Client: What surface of the target does this binder cover?

Consultant: It covers a patch of helices and loops on a protein-tyrosine-phosphatase from Pseudomonadota, where prolines and small nonpolar residues lie among charged side chains. All the structures and binding changes here are computed predictions, and none has been confirmed by measurement.

Client: The target sequence is: MFNNILMVCIGNICRSPSAEYLLKHKLAHKPNVIVHSAGLGALVDKPIDPSAGQLLTANGVDAEAHRARQLSTDMLLKADLILVMEQRHIKGVTDLAQQVSGKTFLLGKWSQNQAVPDPYRKSMEAFEHVYKQIDQFTDDWLKYL

The starting minibinder, 67 residues long, is: WDKKLTPNEFINKLLELKGRIKWLMIWIKFIRKAKSEKKREKYFNDFLNDYKEVKELIEEIKRRQEQ

Co-folded model of the target and the binder:
């Protein structure tokens, strides 16, 4: 049903790669499902943020291969499911491709459409908060994937 | 020289502002749950740092709504 899952945030270094790698890890038993990420204003070619990467590594998830990518219309059209972090990201996605609105949702959809706030340049506690949200929200999606 | 915000840009800036204000609320939650004065002080400093960013964004929005 969903074989191509695209995570979207702004910079593609904190939230969307964390969601990408966590969901990849949780779906390791389904090799036909592709999970990837991109940013609405990406820091192109940057690796995952050191704080986000540290939390993933501490939980056995290796995101060292991640390189930030600018979101394209082609990525949106190819995705079966598009998961964004905040409500304002939905507008950014639909401005690029209005036809994908029906497959674009908040990552926090199953937790009352709760947003994942941007931890960039904040303390480790902010990254820990965001990591816990993303971990829970990717778990919530598993029963539909 | 800043360009005046279009209506869509103005809405997007307000949505960004909403997200930054969310961090102020999160830090208050952390302060209420903190088990030590040292942690409460740390989280209050995090709150103050984010408050500064909220103020800066508000000033940008005001400036770009004016000529």
């Amino acid at each position: 049903m969903f074989n191509n899952i695209l995570m979207v945030c702004i910079g593609n270094i904190c939230r969307s790669p964390s969601a990408e790698y966590l969901l990849k890890h949780k779906l390791a038993h389904k090799p036909n499902v592709i999970v990837h990420s991109a940013g609405l204003g990406a820091l192109v070619d940057k690796p995952i943020d050191p704080s986000a990467g540290q939390l993933l590594t501490a939980n056995g998830v290796d995101a060292e291969a991640h390189r930030a990518r600018q979101l394209s219309t082609d990525m949106l059209l190819k995705a079966d499911l598009i998961l964004v972090m905040e409500q304002r990201h939905i507008k950014g996605v639909t401005d690029l491709a209005q036809q994908v609105s029906g497959k674009t949702f908040l990552l926090g959809k199953w937790s009352q459409n709760q947003a994942v706030p941007d931890p960039y340049r904040k303390s480790m506690e902010a990254f820990e908060h965001v990591y816990k949200q993303i971990d829970q929200f990717t778990d919530d999606w598993l029963k539909y994937l | 020289w800043d360009k005046k915000l279009t209506p869509n840009e103005f809405i997007n800036k307000l949505l960004e502002l909403k997200g930054r204000i969310k961090w102020l609320m999160i830090w208050i939650k952390f302060i209420r749950k903190a088990k030590s004065e040292k942690k409460r002080e740390k989280y209050f400093n995090d709150f103050l740092n984010d408050y500064k960013e909220v103020k800066e964004l508000i000033e940008e929005i005001k400036r770009r709504q004016e000529q």

How do they meet?

Consultant: On the binder's first helix, Trp23 nestles among target Pro117, Asp118, Pro119, Lys122, Ala126, His129 and Val130, and hydrogen-bonds to the Asp118 backbone. Binder Leu15, Ile26, Trp27 and Phe30 add packing. The second helix makes mostly polar contacts with target Lys122, Ser123 and Glu125.

Client: Does changing binder asparagine 12 to aspartate, lysine 22 to proline and aspartate 46 to glutamate improve predicted binding?

Consultant: Yes, greatly, and this becomes the template, the best design so far and the basis for the next trial. Binder Asp12 forms a salt bridge with target Lys91, which asparagine only grazed, though it sits near the like charge of target Asp95. Binder Pro22 rests more fully on target Pro117 than lysine did. Binder Glu46 keeps the hydrogen bond to target Ser123 without aspartate's closeness to the negative target Glu125. Any of these substitutions could contribute.

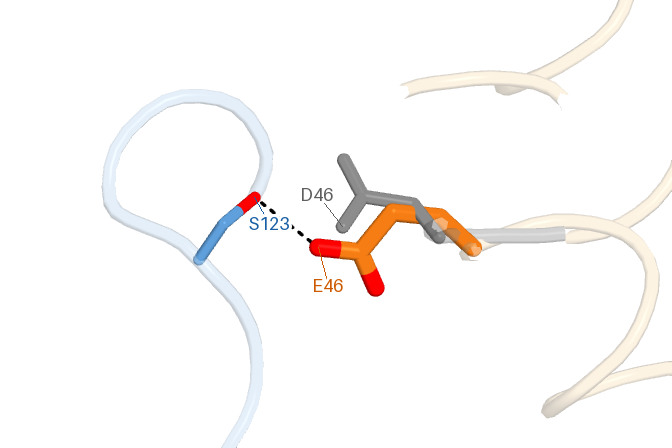
Aspartate 46 to glutamate beside target Ser123, with the old side chain gray, the new one orange and target residues blue. In every panel, a dashed line is a polar contact in that particular model; the discussion ignores those that don't recur across predictions.

Client: How does the variant with arginine 20 to lysine and glutamate 53 to alanine fare against the template?

Consultant: It is predicted to fare better and becomes the template. Binder position 20 has no lasting target contact either way, and Ala53 gives up a faint touch on target Lys122. Elsewhere, binder Glu16 now meets target Arg88. These contacts don't clearly explain the gain.

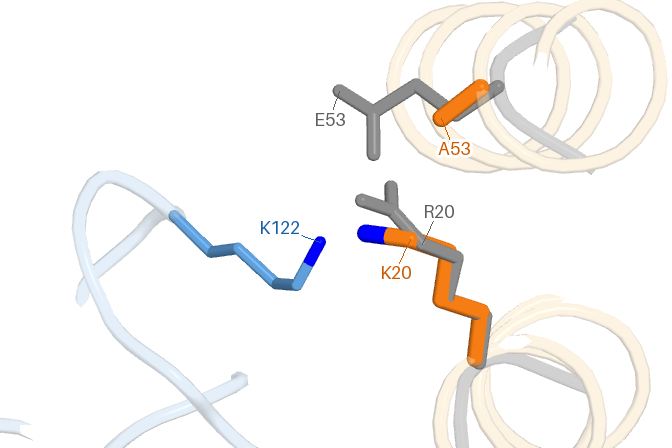
Glutamate 53 to alanine and arginine 20 to lysine, with target Lys122.

Client: Tighter or looser binding after isoleucine 11 to tyrosine, tryptophan 23 to glutamine and lysine 42 to serine?

Consultant: Much looser, by prediction, with no reliable placement on the target. In the template, binder Ile11 leans on target Lys91, and binder Lys42 pairs with target Glu125. Small, polar glutamine probably cannot fill the space binder Trp23 occupies, but its effect isn't isolated.

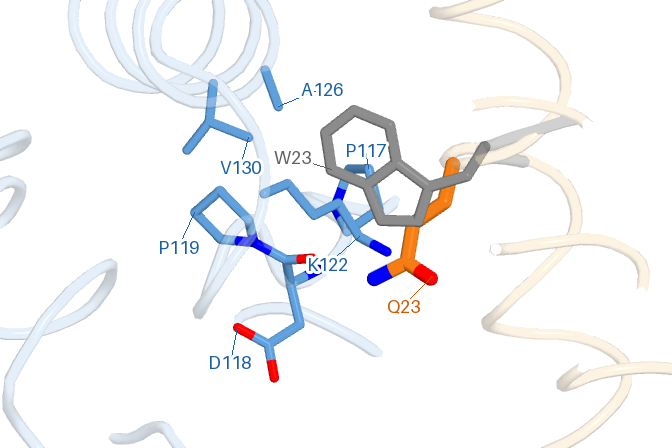
Tryptophan 23 to glutamine, overlaid on the earlier pose, among target Pro117, Asp118, Pro119, Lys122, Ala126 and Val130.

Client: Do phenylalanine 30 to leucine and aspartate 50 to serine improve binding?

Consultant: No, predicted binding is far worse, and the binder's position becomes uncertain. Binder Phe30 ordinarily lies against target Glu125, while binder Asp50 forms a salt bridge with target Lys122. Leucine's smaller surface and serine's lack of charge could both matter.

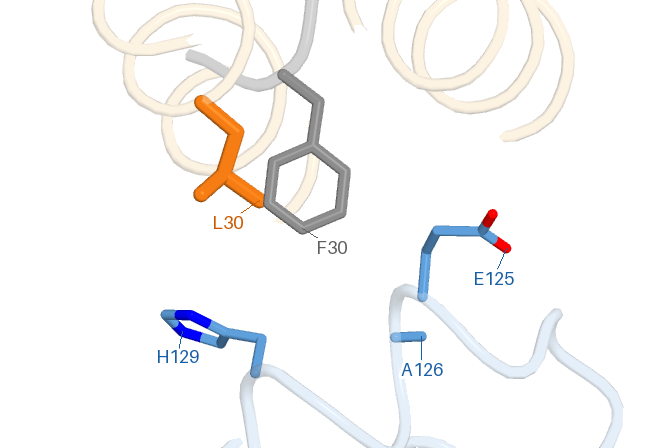
Phenylalanine 30 to leucine near target Glu125, Ala126 and His129.

Client: How does the trial of lysine 18 to serine, glycine 19 to tyrosine and glutamate 46 to histidine fare?

Consultant: Far worse in the predictions, with no dependable arrangement. The template's Lys18 brushes target Gln87, and its Gly19 brushes target Glu86 and Pro117, where tyrosine may lack room. Histidine may also disrupt the hydrogen bond to target Ser123.

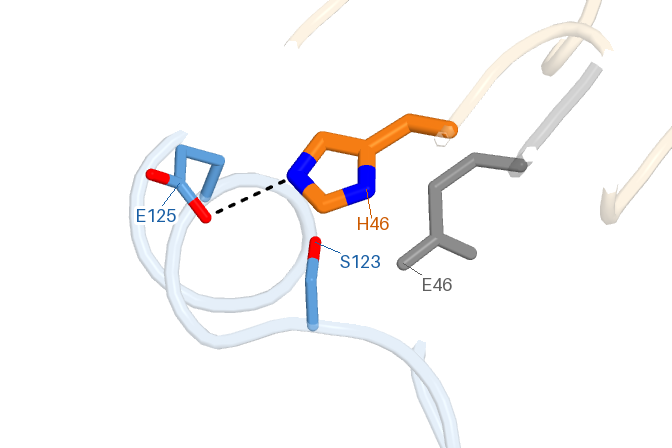
Glutamate 46 to histidine beside target Ser123 and Glu125.

Client: Tighter or looser after tryptophan 27 to arginine and tyrosine 43 to arginine?

Consultant: Much looser is the prediction, and no convincing complex emerges. The template's Trp27 covers target Ala126, and its Tyr43 both touches and hydrogen-bonds to target Glu125. Positive charge might seem suitable near that glutamate, but it apparently cannot replace the two rings.

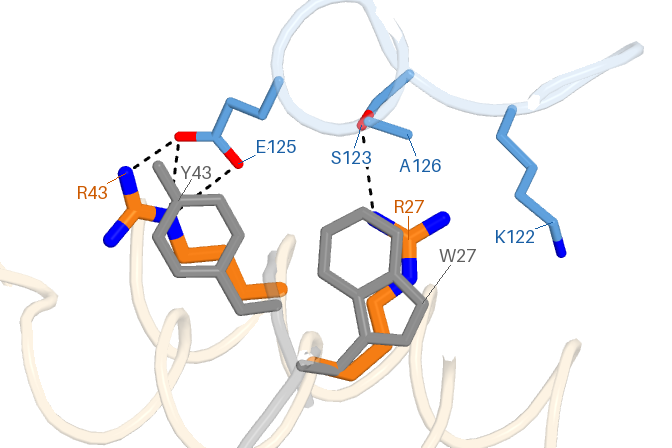
Tryptophan 27 and tyrosine 43 to arginine, with target Lys122, Ser123, Glu125 and Ala126.

Client: Do glutamate 16 to arginine and glutamate 46 to leucine improve binding?

Consultant: No, computed binding is much worse, with the docking unresolved. Binder Arg16 would put positive charge by target Arg88, where glutamate rested, and the side chain of binder Leu46 cannot hydrogen-bond to target Ser123. Either could be costly.

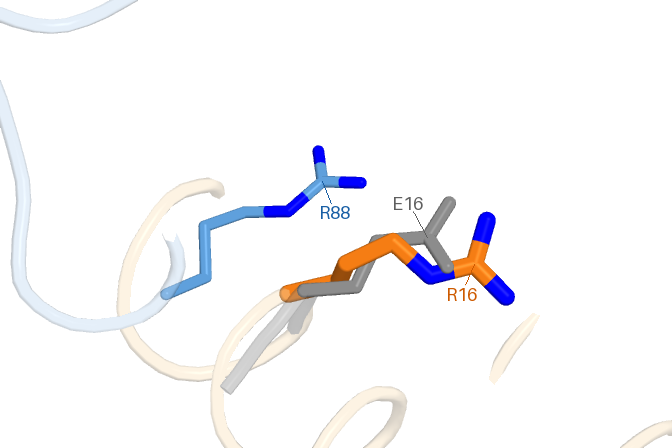
Glutamate 16 to arginine, overlaid on the earlier pose, beside target Arg88.

Client: How does the design fare with leucine 15 to tryptophan, glutamate 16 to threonine and lysine 39 to tyrosine?

Consultant: It is predicted to fare far worse and cannot be placed reliably. The template's Leu15 fits against target Arg88 and Lys91, where tryptophan may be too bulky. Threonine removes a negative charge beside that arginine, and tyrosine cannot keep binder Lys39's salt bridge to target Glu125.

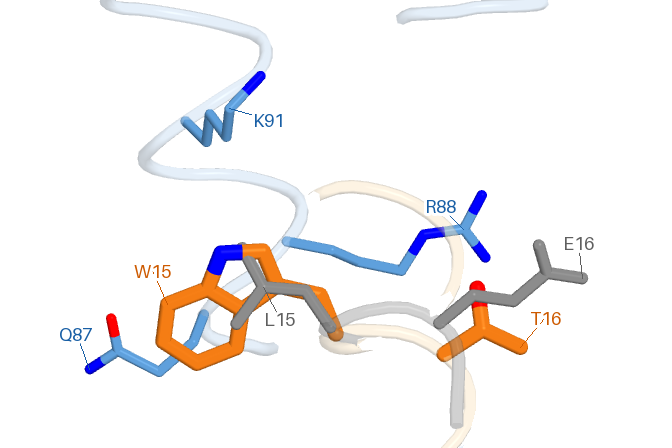
Leucine 15 to tryptophan and glutamate 16 to threonine, overlaid on the earlier pose, with target Gln87, Arg88 and Lys91.

Client: Tighter or looser after asparagine 8 to aspartate, proline 22 to arginine and lysine 38 to glutamate?

Consultant: Much looser, as modelled. Binder Arg22 still meets target Pro117, and binder position 38 has no steady contact before or after. However, target Lys91 loses its hydrogen bond from binder position 8, its packing with binder Ile11 and its salt bridge with binder Asp12. That unravelling plausibly explains the drop, whichever substitution triggers it.

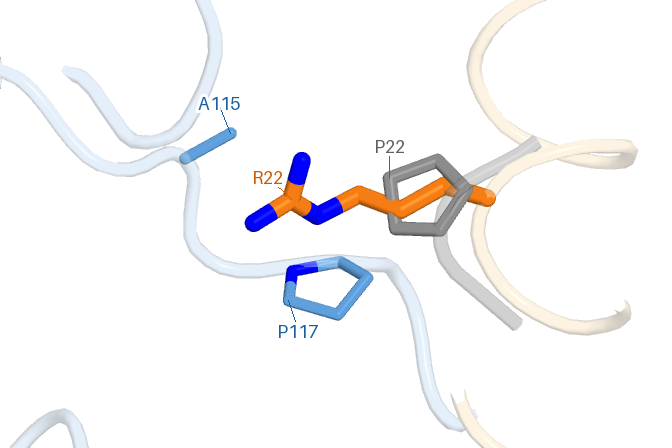
Proline 22 to arginine near target Ala115 and Pro117.

Client: Do glutamate 16 to aspartate and isoleucine 26 to alanine improve binding?

Consultant: No, they make predicted binding worse. Binder Asp16 trades packing for a salt bridge with target Arg88. Binder Ala26 still reaches target His129, which binder Trp23 now also touches. The contacts don't account for the decline, though alanine presumably buries less surface.

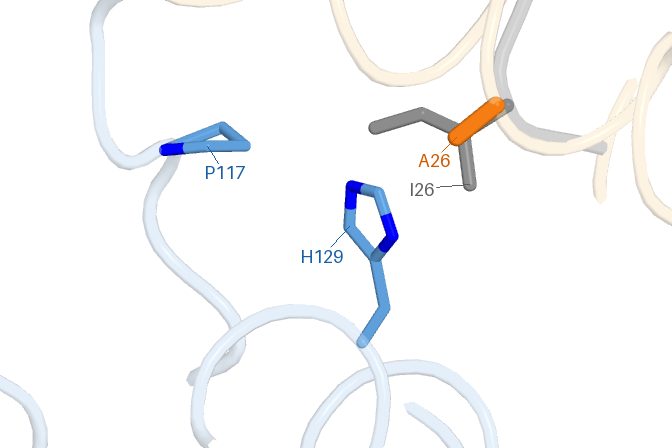
Isoleucine 26 to alanine with target Pro117 and His129.

Client: How does the trial of phenylalanine 30 to tyrosine, tyrosine 43 to tryptophan and glutamate 46 to aspartate fare?

Consultant: Far worse by prediction, without a trustworthy bound structure. The template's Phe30 and Tyr43 both adjoin target Glu125, so larger side chains may crowd it. Binder Asp46 could also restore the repulsion it faced from that glutamate in the starting design.

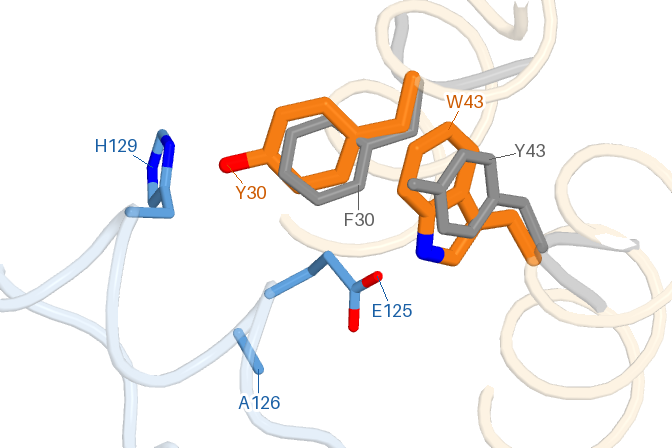
Phenylalanine 30 to tyrosine and tyrosine 43 to tryptophan, overlaid on the earlier pose, near target Glu125, Ala126 and His129.

Client: Tighter or looser after proline 22 to tryptophan, phenylalanine 30 to tyrosine and aspartate 50 to tyrosine?

Consultant: Much looser is expected, and the new contacts cannot be read with confidence. The substitutions add bulk where the binder already meets target Pro117 and Glu125, and remove the charge paired with target Lys122. Crowding and the lost salt bridge are both plausible causes.

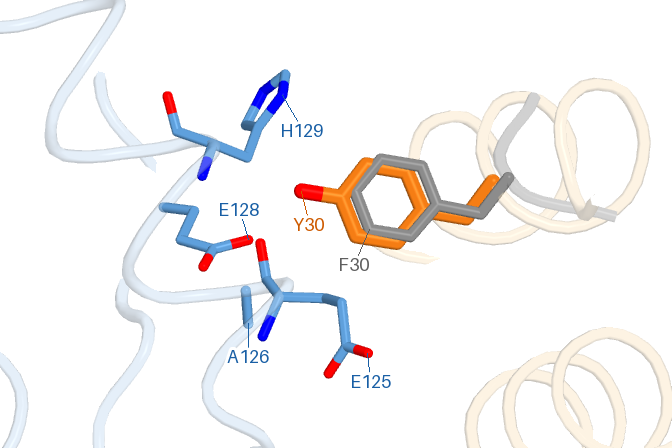
Phenylalanine 30 to tyrosine, overlaid on the earlier pose, with target Glu125, Ala126, Glu128 and His129.

Client: Do lysine 18 to glutamate, isoleucine 26 to phenylalanine and phenylalanine 30 to methionine improve binding?

Consultant: Yes, predicted binding improves, and this becomes the template. Where isoleucine met only target His129, binder Phe26 also spans target Glu125 and Ala126. Binder Met30 retains contact with target Glu125, and binder Glu18 skims target Gln87 as lysine did. Binder Trp23 gains target His129, and binder Trp27 gains target Glu125. Broader packing on this target helix is the likely benefit, though no substitution is tested alone.

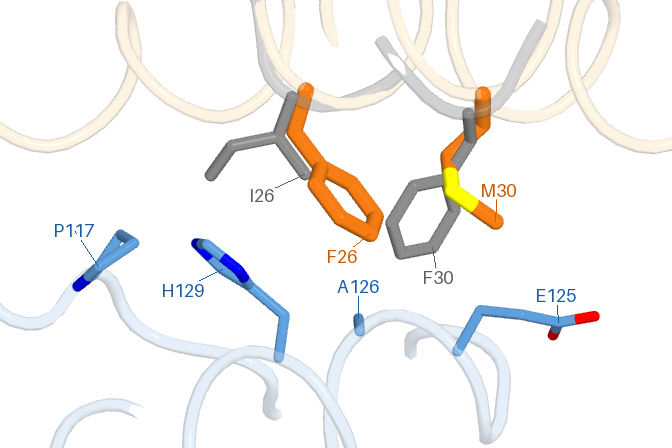
Isoleucine 26 to phenylalanine and phenylalanine 30 to methionine, with target Pro117, Glu125, Ala126 and His129.

Client: How does the variant with glutamate 16 to asparagine, lysine 39 to arginine and tyrosine 43 to lysine compare?

Consultant: It is predicted to fare far worse. At target Glu125, binder Lys43 replaces tyrosine's packing and hydrogen bond with a salt bridge, while binder Arg39 loses the bridge lysine made. Binder Asn16 hardly reaches target Arg88. Binder Phe26 also slips off target Glu125 and Ala126, and binder Asp12 stops packing against target Lys91. The new charge pair seems insufficient compensation.

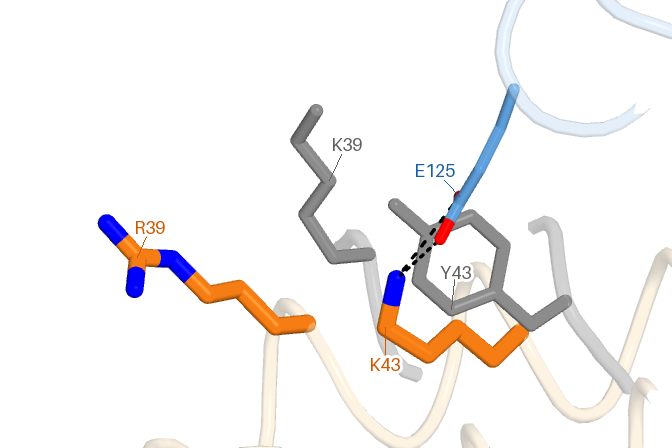
Tyrosine 43 to lysine and lysine 39 to arginine, with target Glu125.

Client: Tighter or looser after glutamate 18 to tyrosine, tryptophan 23 to aspartate and lysine 42 to arginine?

Consultant: Much looser, as computed, with no credible fit. Binder position 18 has only a glancing contact in the template, and binder Arg42 preserves the charge facing target Glu125. The likeliest cause is therefore aspartate in tryptophan's largely nonpolar niche, though that is an inference.

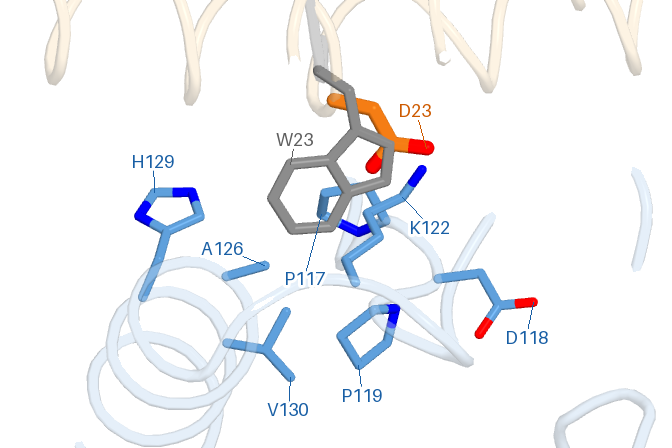
Tryptophan 23 to aspartate, overlaid on the earlier pose, among target residues including Pro117, Pro119, His129 and Val130.

Client: Do tyrosine 43 to leucine and aspartate 50 to asparagine improve binding?

Consultant: No, modelled binding is far worse, and the geometry is uncertain. Leucine lacks the hydroxyl for tyrosine's hydrogen bond to target Glu125. Asparagine resembles aspartate in shape but cannot form its salt bridge with target Lys122. Probably at least one of these polar links matters.

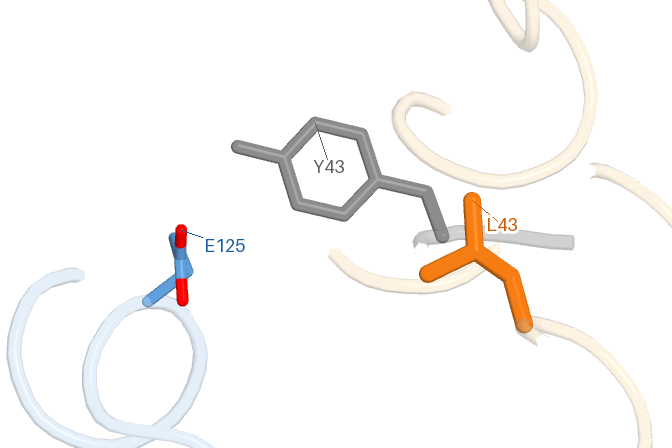
Tyrosine 43 to leucine, overlaid on the earlier pose, beside target Glu125.

Client: How does the trial of aspartate 12 to glutamine and tryptophan 23 to histidine fare?

Consultant: Far worse in the predictions, with no well-defined complex. Glutamine removes the charge paired with target Lys91. Histidine is aromatic, but may be too small and polar to match tryptophan's reach from target Pro117 to Val130.

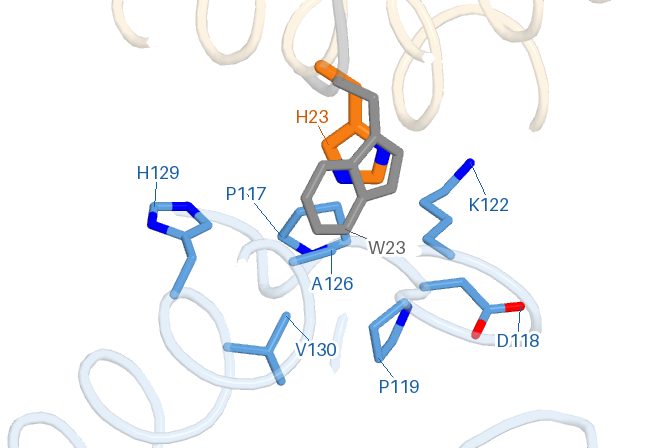
Tryptophan 23 to histidine, overlaid on the earlier pose, among target residues including Pro117, Asp118, Ala126 and Val130.

Client: Which design is best overall?

Consultant: The template from the thirteenth trial, predicted to bind far better than the start. It carries Asp12, Glu18, Lys20, Pro22, Phe26, Met30, Glu46 and Ala53.

Its sequence is: WDKKLTPNEFIDKLLELEGKIPWLMFWIKMIRKAKSEKKREKYFNEFLNDYKAVKELIEEIKRRQEQ

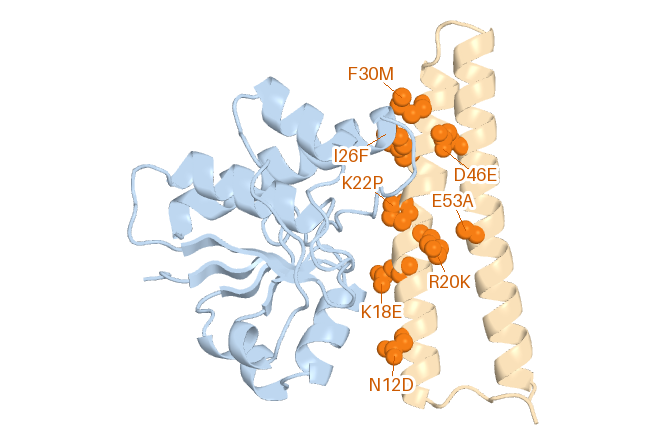
The whole final complex, with the target pale blue, the binder pale orange and side chains that differ from the start as orange spheres.

Client: What does this target want from a binder?

Consultant: The predictions favor tryptophan at binder position 23, lodged between the target's Pro117 loop and His129 helix. Around it they favor nonpolar packing from a compact Pro22, aromatic Phe26 and Trp27, and flexible Met30, with binder Ile11 and Leu15 against the target's Lys91 helix.

They also favor complementary charges: binder Asp12, Glu16 and Asp50 facing target Lys91, Arg88 and Lys122, and binder Lys39 and Lys42 facing target Glu125. Binder Asn8, Tyr43 and Glu46 supply hydrogen bonds to target Lys91, Glu125 and Ser123, respectively.

They disfavor variants that shrink binder Trp23, replace Tyr43, neutralize Asp50 or add bulk at positions 15, 19 and 22. Since every trial combines substitutions, each single-position preference remains an inference.